Designing a minibinder for an IclR-type helix-turn-helix protein

A lone phenylalanine is the only aromatic residue in this site, a stretch of helices and loops on an HTH iclR-type domain-containing protein from Betaproteobacteria. Every structure and every statement about binding here comes from computation, not measurement.

Target sequence: MLMTSEPFAPDEASMDAGIEAPPAEKIKKQRMLRDVALLLAKHEVRNMKRWFEEFDRDIMLPILLGEIALHNIGTPSSGAVDGEGLPECTLKPCNAYSIAAATGLPRETVRRKVARLVELGWVSRRKNGHLYVSSGALHHFGHLMSSRELPDLIDTADRARRLLGD

Starting design, a helical minibinder of 83 residues: MFEAYLLIKLITIAMAMSGDEKFEKLLEKVIKLLESGEFTPETAKEFADEFIKLLEKAGDDEDYQFLAEMAKQIKKMAEEEMQ

Structure prediction before any mutation:
């Protein structure tokens, strides 16, 4: 017998769409983007857990402290300098009303949470109701950011870059 | 409005972690109501409840439990706004 009569499996024609990326390349890119999204999601969870532990297990406290800090920083005073010629950083006051407006939280909720931040030592409230982040908060959370949060962010960014093929 | 922002963030994290289409559908509902200006404390409570139920079915992962705890805090905040 010089010839086999085994049937060939017919090659079913898939659509020849020469313009579109092949399905394998599209799936590979989608998988890479999902891997990056997972990496970033895990980073966010680690960061939220860290802040949760610092604030009596109440996620609203670090958010409100950050909002108060942003209002206090505002825009630096133009032309003001200290005795060494450096720009003077003057903290702007804020209050519970402006924080509630910025966050969309009820004024009563903000007032209770601010009172808690004062008890924890992270916010100073003056007699006129003005709110300032405390020097203790600046020192403590500045250290936490530089020693823990920043290295974790850099590591996460390096991992993301490797996943993207950089 | 604050509840919507937090819910979107938490649901997005759960969607990325699980790959479950149910989280994506929930996220779309939240964004749609937020964009239309119809997001209320009542809808925040309802979405938080639905999200918690999805997280409980997603598995034993400690991170899902953490997300559910955060969603419960959002639910409590919404309930206080309704009083």
């Amino acid at each position: 017998m010089l010839m086999t009569s085994e049937p060939f499996a017919p090659d079913e024609a898939s659509m020849d769409a020469g313009i579109e990326a092949p399905p394998a390349e599209k799936i590979k890119k989608q998988r890479m983007l999902r891997d990056v999204a997972l990496l970033l999601a895990k980073h966010e969870v680690r960061n939220m857990k860290r802040w949760f532990e610092e604030f009596d297990r109440d996620i609203m406290l670090p958010i409100l402290l950050g909002e108060i800090a942003l209002h206090n920083i505002g825009t630096p005073s133009s032309g003001a300098v200290d005795g060494e010629g450096l720009p003077e950083c003057t903290l702007k006051p804020c209050n519970a009303y402006s924080i509630a407006a910025a966050t969309g939280l009820p004024r009563e909720t903000v007032r209770r949470k601010v009172a808690r931040l004062v008890e924890l030592g992270w916010v100073s409230r003056r007699k006129n109701g003005h709110l300032y982040v405390s020097s203790g908060a600046l020192h403590h959370f500045g250290h936490l950011m530089s020693s823990r949060e920043l290295p974790d962010l850099i590591d996460t960014a390096d991992r993301a870059r490797r996943l993207l093929g950089d | 409005m604050f509840e919507a922002y937090l819910l979107i963030k938490l649901i997005t994290i759960a969607m990325a972690m699980s790959g479950d289409e149910k989280f994506e559908k929930l996220l779309e509902k939240v964004i749609k109501l937020l964009e239309s200006g119809e997001f209320t404390p009542e809808t925040a409570k309802e979405f938080a409840d639905e999200f918690i139920k999805l997280l409980e079915k997603a598995g034993d992962d400690e991170d899902y439990q953490f997300l559910a705890e955060m969603a419960k805090q959002i639910k409590k905040m919404a309930e206080e706004e309704m009083q």

Each candidate makes substitutions in the binder and is compared with the best design so far, initially the starting design.

What happens with Phe66 to Arg, in the binder's fourth helix?

Prediction: Binding is greatly diminished. Phe66 lies against the target's Met48, Lys49 and Phe52, whereas the arginine candidate cannot be placed reliably. Arginine probably suits this patch badly because it replaces a nonpolar ring and brings positive charge toward Lys49.

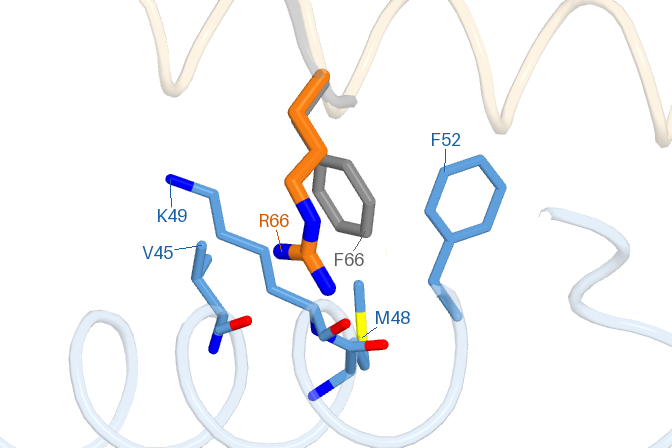
Phe66 to Arg, overlaid on the earlier pose near target Val45, Met48, Lys49 and Phe52, with the old side chain gray, the new one orange and target residues blue. In every panel, a dashed line is a polar contact in that particular model; the discussion ignores those that don't recur across predictions.

How does Leu6 to Glu, in the first helix, fare?

Prediction: It is a far poorer predicted binder. Leu6 rests on the target's Met60, and with glutamate no dependable complex emerges. Burying a charge against methionine is likely costly.

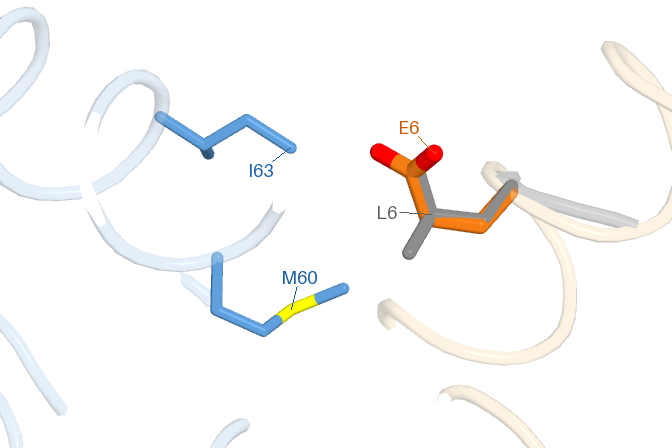
Leu6 to Glu, overlaid on the earlier pose near target Met60 and Ile63.

What about Met15 to Gln together with Met70 to Glu?

Prediction: The pair is predicted to diminish binding sharply. Met15 has no lasting target contact, while Met70 touches the target's hydrophobic Phe52 and Ile59. The new pose is uncertain. Charge at position 70 is the likelier cause, though the pair cannot establish that.

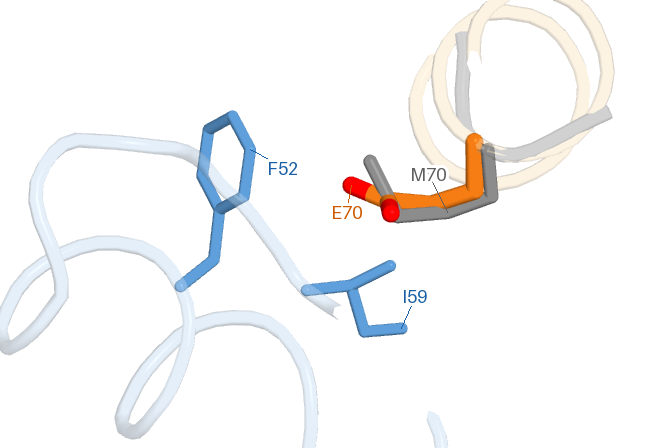
Met70 to Glu, overlaid on the earlier pose near target Phe52 and Ile59.

What follows from Asp63 to Glu with Glu69 to Arg, both in the fourth helix?

Prediction: This is a much poorer predicted binder. Asp63 forms salt bridges with the target's Lys42 and Lys49 and touches Val45, while Glu69 leans on target Phe52. With no trustworthy new pose, either the longer acid or the reversed charge could be responsible.

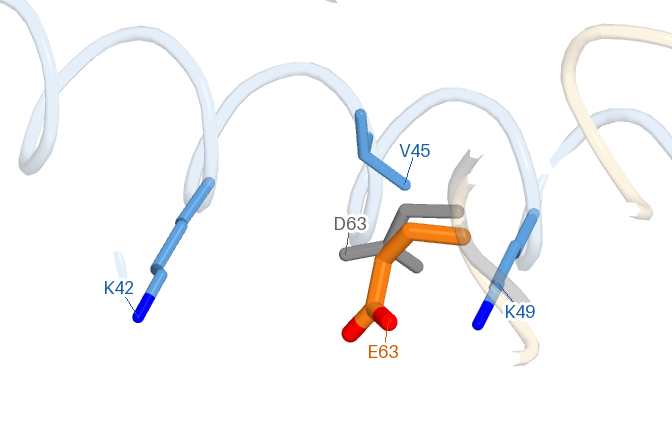
Asp63 to Glu beside target Lys42, Val45 and Lys49.

And Asp63 to Ser alone?

Prediction: Predicted binding falls steeply, and the binder's placement becomes unreliable. Serine cannot form salt bridges with the target's lysines, which suggests that the aspartate's charge helps anchor the interface.

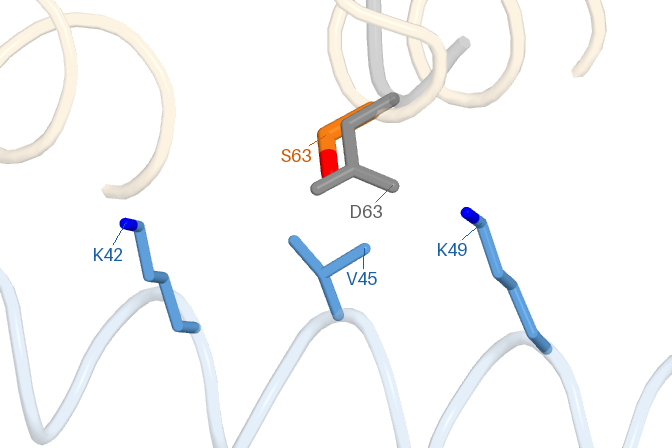
Asp63 to Ser beside target Lys42, Val45 and Lys49.

What does Phe47 to Leu do in the third helix?

Prediction: Binding is about the same. Neither side chain keeps contact with the target, and both are hydrophobic. The starting design remains the best design so far.

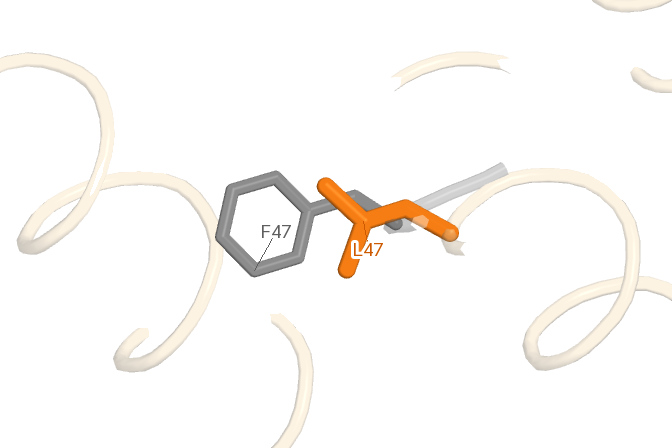
Phe47 to Leu, with no target residue near enough to draw.

How do Leu67 to Tyr and Glu80 to Ala fare together?

Prediction: They make a far poorer predicted binder. Leu67 has no persistent target contact, and Glu80 forms a salt bridge with target Arg112. The candidate has no reliable pose, so added bulk and the missing bridge are both possible causes.

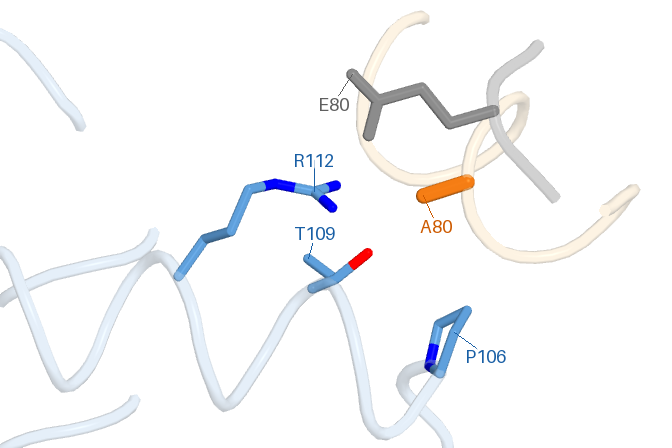
Glu80 to Ala beside target Pro106, Thr109 and Arg112.

What about Glu80 to Lys alone?

Prediction: Binding hardly changes, and the substitution is not kept. The salt bridge gives way to a positive charge near target Arg112, so the bridge appears dispensable. That casts suspicion on Tyr67 in the previous candidate.

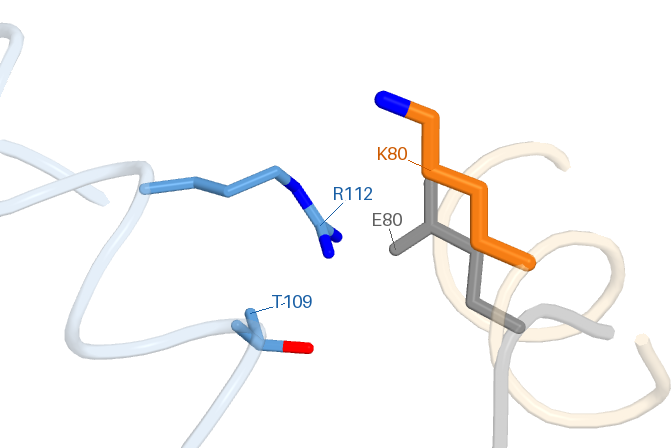
Glu80 to Lys beside target Thr109 and Arg112.

And Leu67 to Val?

Prediction: The candidate is roughly level in predicted binding and is set aside. Neither residue steadily touches the target, and a smaller aliphatic side chain seems tolerated.

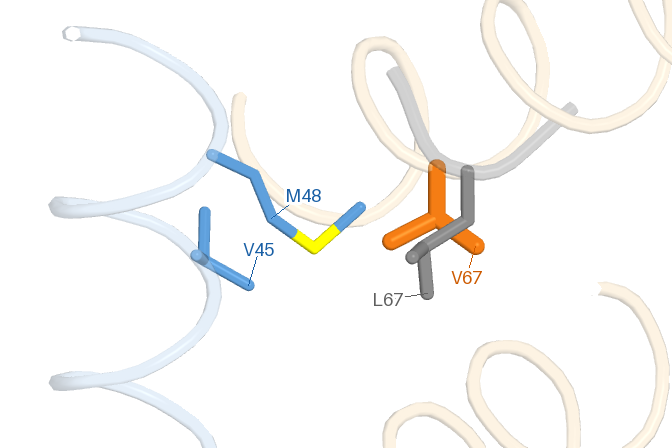
Leu67 to Val near target Val45 and Met48.

What is the effect of Phe2 to Leu, at the start of the first helix?

Prediction: It is a better predicted binder and becomes the best design so far. Phe2 touches the target's Met60, Ile63, Thr103 and Leu105, while Leu2 retains only Leu105. The contacts do not explain the gain, although a smaller hydrophobic residue may let the helix settle more easily.

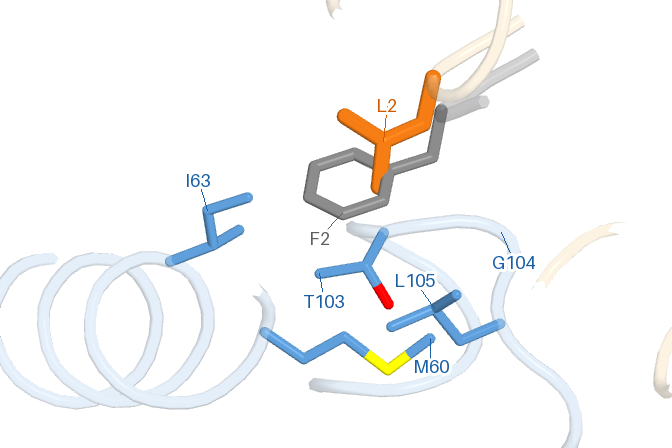
Phe2 to Leu beside target Met60, Ile63, Thr103, Gly104 and Leu105.

With Leu2 in place, what does Met70 to Gln do?

Prediction: Binding is strongly diminished. Methionine's contacts with target Phe52 and Ile59 give way to an uncertain pose. Glutamine is similar in length and uncharged, so polarity itself seems unwelcome here, which also fits the earlier glutamate result.

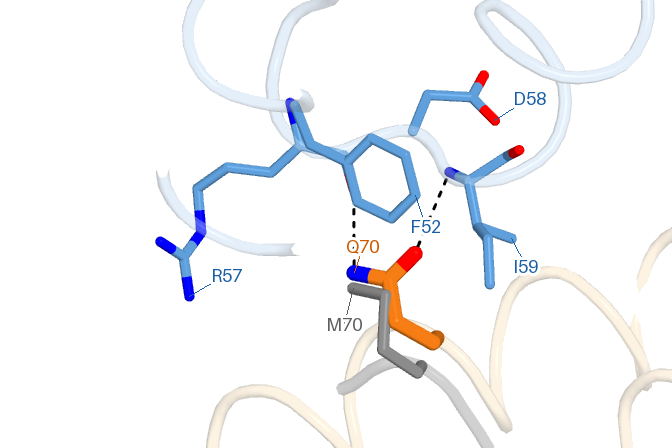
Met70 to Gln beside target Phe52, Arg57, Asp58 and Ile59.

What comes of Leu10 to Phe with Leu67 to Phe?

Prediction: The result is a poorer predicted binder. Position 10 keeps target Met48 and adds Ile59, and position 67 moves from grazing Met48 to resting on Val45. However, binder Ala16 loses target Ala37. The rings may push the helices out of position, though neither can be blamed alone.

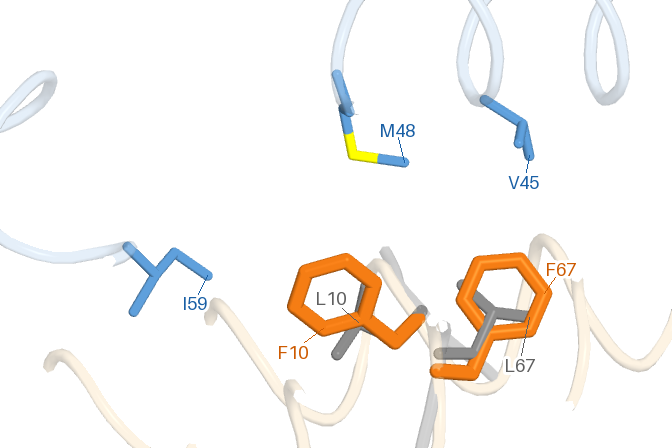
Leu10 to Phe and Leu67 to Phe beside target Val45, Met48 and Ile59.

How does Met77 to Asp, in the fourth helix, fare?

Prediction: It is predicted to boost binding and is carried forward. Like methionine, aspartate touches target Met60, but it adds salt bridges with Arg112 and Lys113. These plausibly outweigh its closeness to the target's acidic Asp58.

Elsewhere, binder Leu2 gains a backbone hydrogen bond with target Thr103, and binder Glu3 and Leu6 gain contact with Met60. Binder Gln73 loses its hydrogen bonds to the backbone of target Arg57 and Ile59.

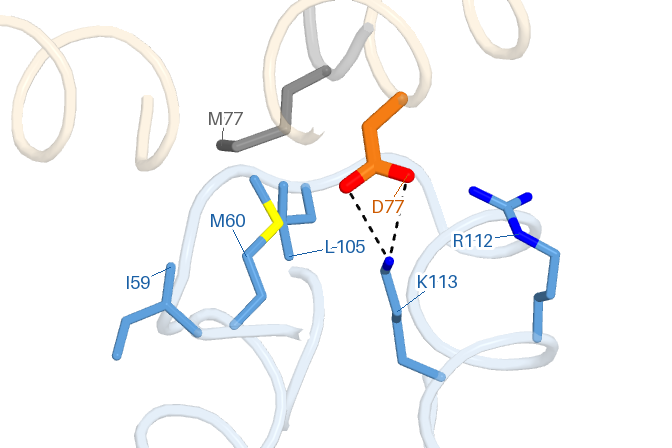
Met77 to Asp beside target Ile59, Met60, Leu105, Arg112 and Lys113.

With Asp77 included, what about Met70 to Val and Glu80 to Lys?

Prediction: This better predicted binder becomes the best design so far. Met70 touches target Met48 and Ile59 in the preceding design, and Val70 reaches Phe52 as well. Binder Gln73 regains its hydrogen bond to the Ile59 backbone, while Lys80 again trades a salt bridge for like charge near target Arg112. Lys80 made little difference earlier, so the compact, nonpolar valine is the likelier contributor, but it is not tested alone.

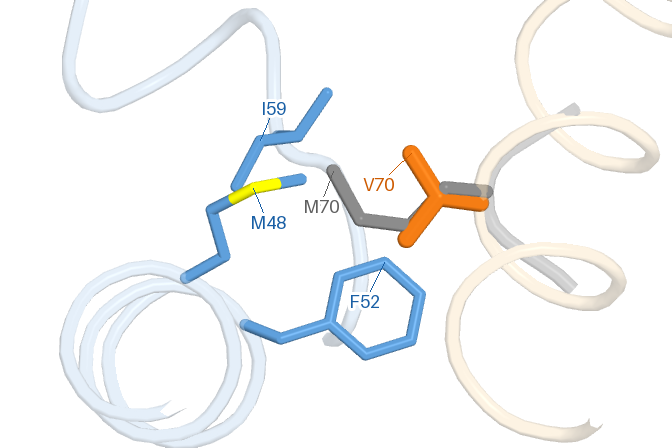
Met70 to Val beside target Met48, Phe52 and Ile59.

What happens with Glu69 to Trp?

Prediction: Binding is diminished by a wide margin. Glu69 now touches target Phe52 and forms a salt bridge with Arg57. Tryptophan touches both but cannot form the bridge, while binder Leu6 loses target Ile59 and binder Val70 loses Phe52. Both lost charge and added bulk may matter, and a preference for acid would fit the earlier candidate containing Arg69.

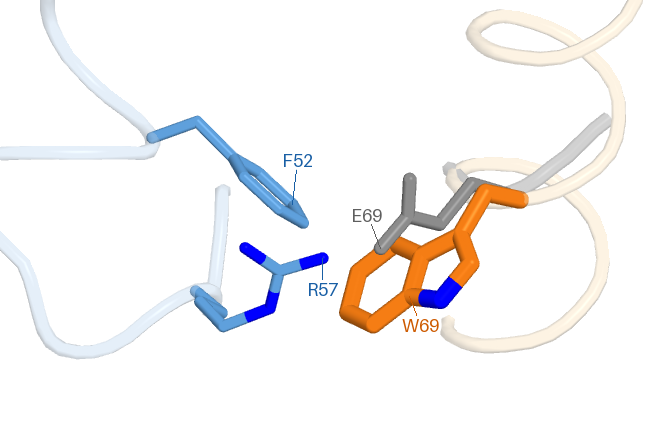
Glu69 to Trp beside target Phe52 and Arg57.

How do Met17 to Leu and Glu81 to Asn fare together?

Prediction: Binding is essentially unchanged, and neither is kept. Position 17 shifts from target Leu38 to Ala41 and Lys42, and binder Glu3 loses target Met60. Asn81 preserves glutamate's contact with target Pro106 and its hydrogen bond to Thr109, suggesting that charge is unnecessary there.

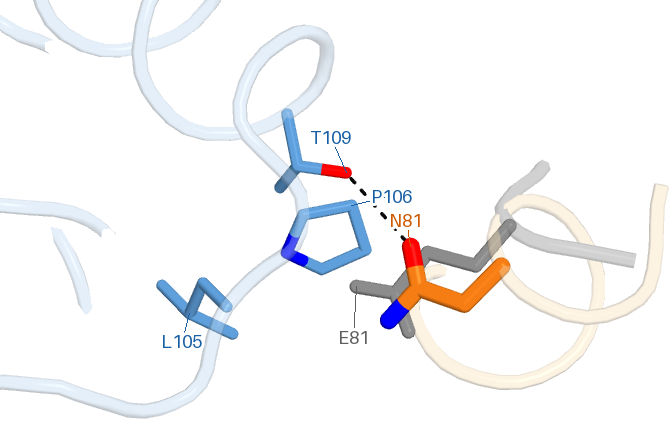
Glu81 to Asn beside target Leu105, Pro106 and Thr109.

What does Gln65 to Lys do in the fourth helix?

Prediction: It makes no appreciable difference to binding and is not adopted. Neither polar side chain holds a contact with the target.

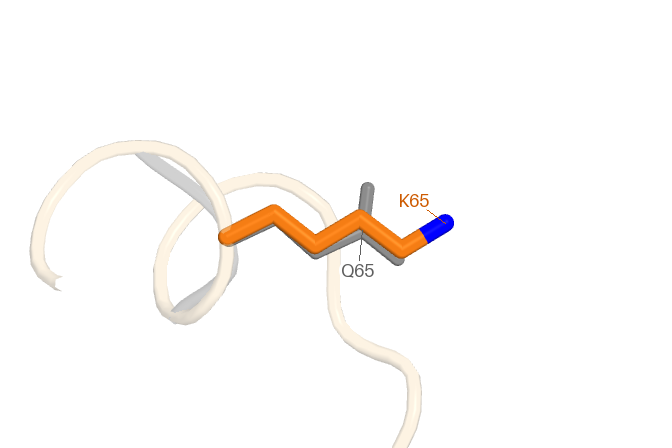
Gln65 to Lys, with no target residue near enough to draw.

The best design overall carries Phe2 to Leu, Met70 to Val, Met77 to Asp and Glu80 to Lys. It is a far better predicted binder than the starting design, with a confidently modelled interface.

Final sequence: MLEAYLLIKLITIAMAMSGDEKFEKLLEKVIKLLESGEFTPETAKEFADEFIKLLEKAGDDEDYQFLAEVAKQIKKDAEKEMQ

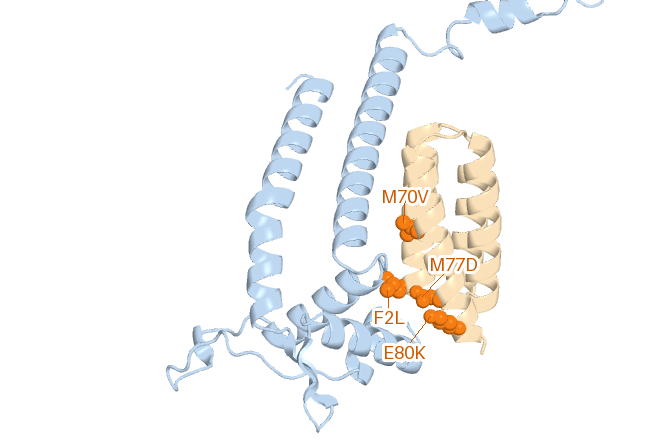
The final complex, with the target pale blue, the binder pale orange and side chains that differ from the start as orange spheres.

For this target, the predictions favor a hydrophobic center bordered by acidic residues. In the center, binder Phe66 and Val70 cover the target's Met48 and Phe52, with Val70 also reaching Ile59. Binder Leu2 and Leu6 meet target Met60 and Ile63. Around them, binder Asp63 pairs with target Lys42 and Lys49, Glu69 with Arg57, and Asp77 with Arg112 and Lys113. Binder positions 17, 47, 65, 80 and 81 appear more forgiving.

The predictions argue against charge at binder positions 6 and 66, polar residues at 70, and giving up the acid at 63 or 69. Added aromatic bulk at 10 and 67 is also suspect, though that evidence comes only from paired substitutions.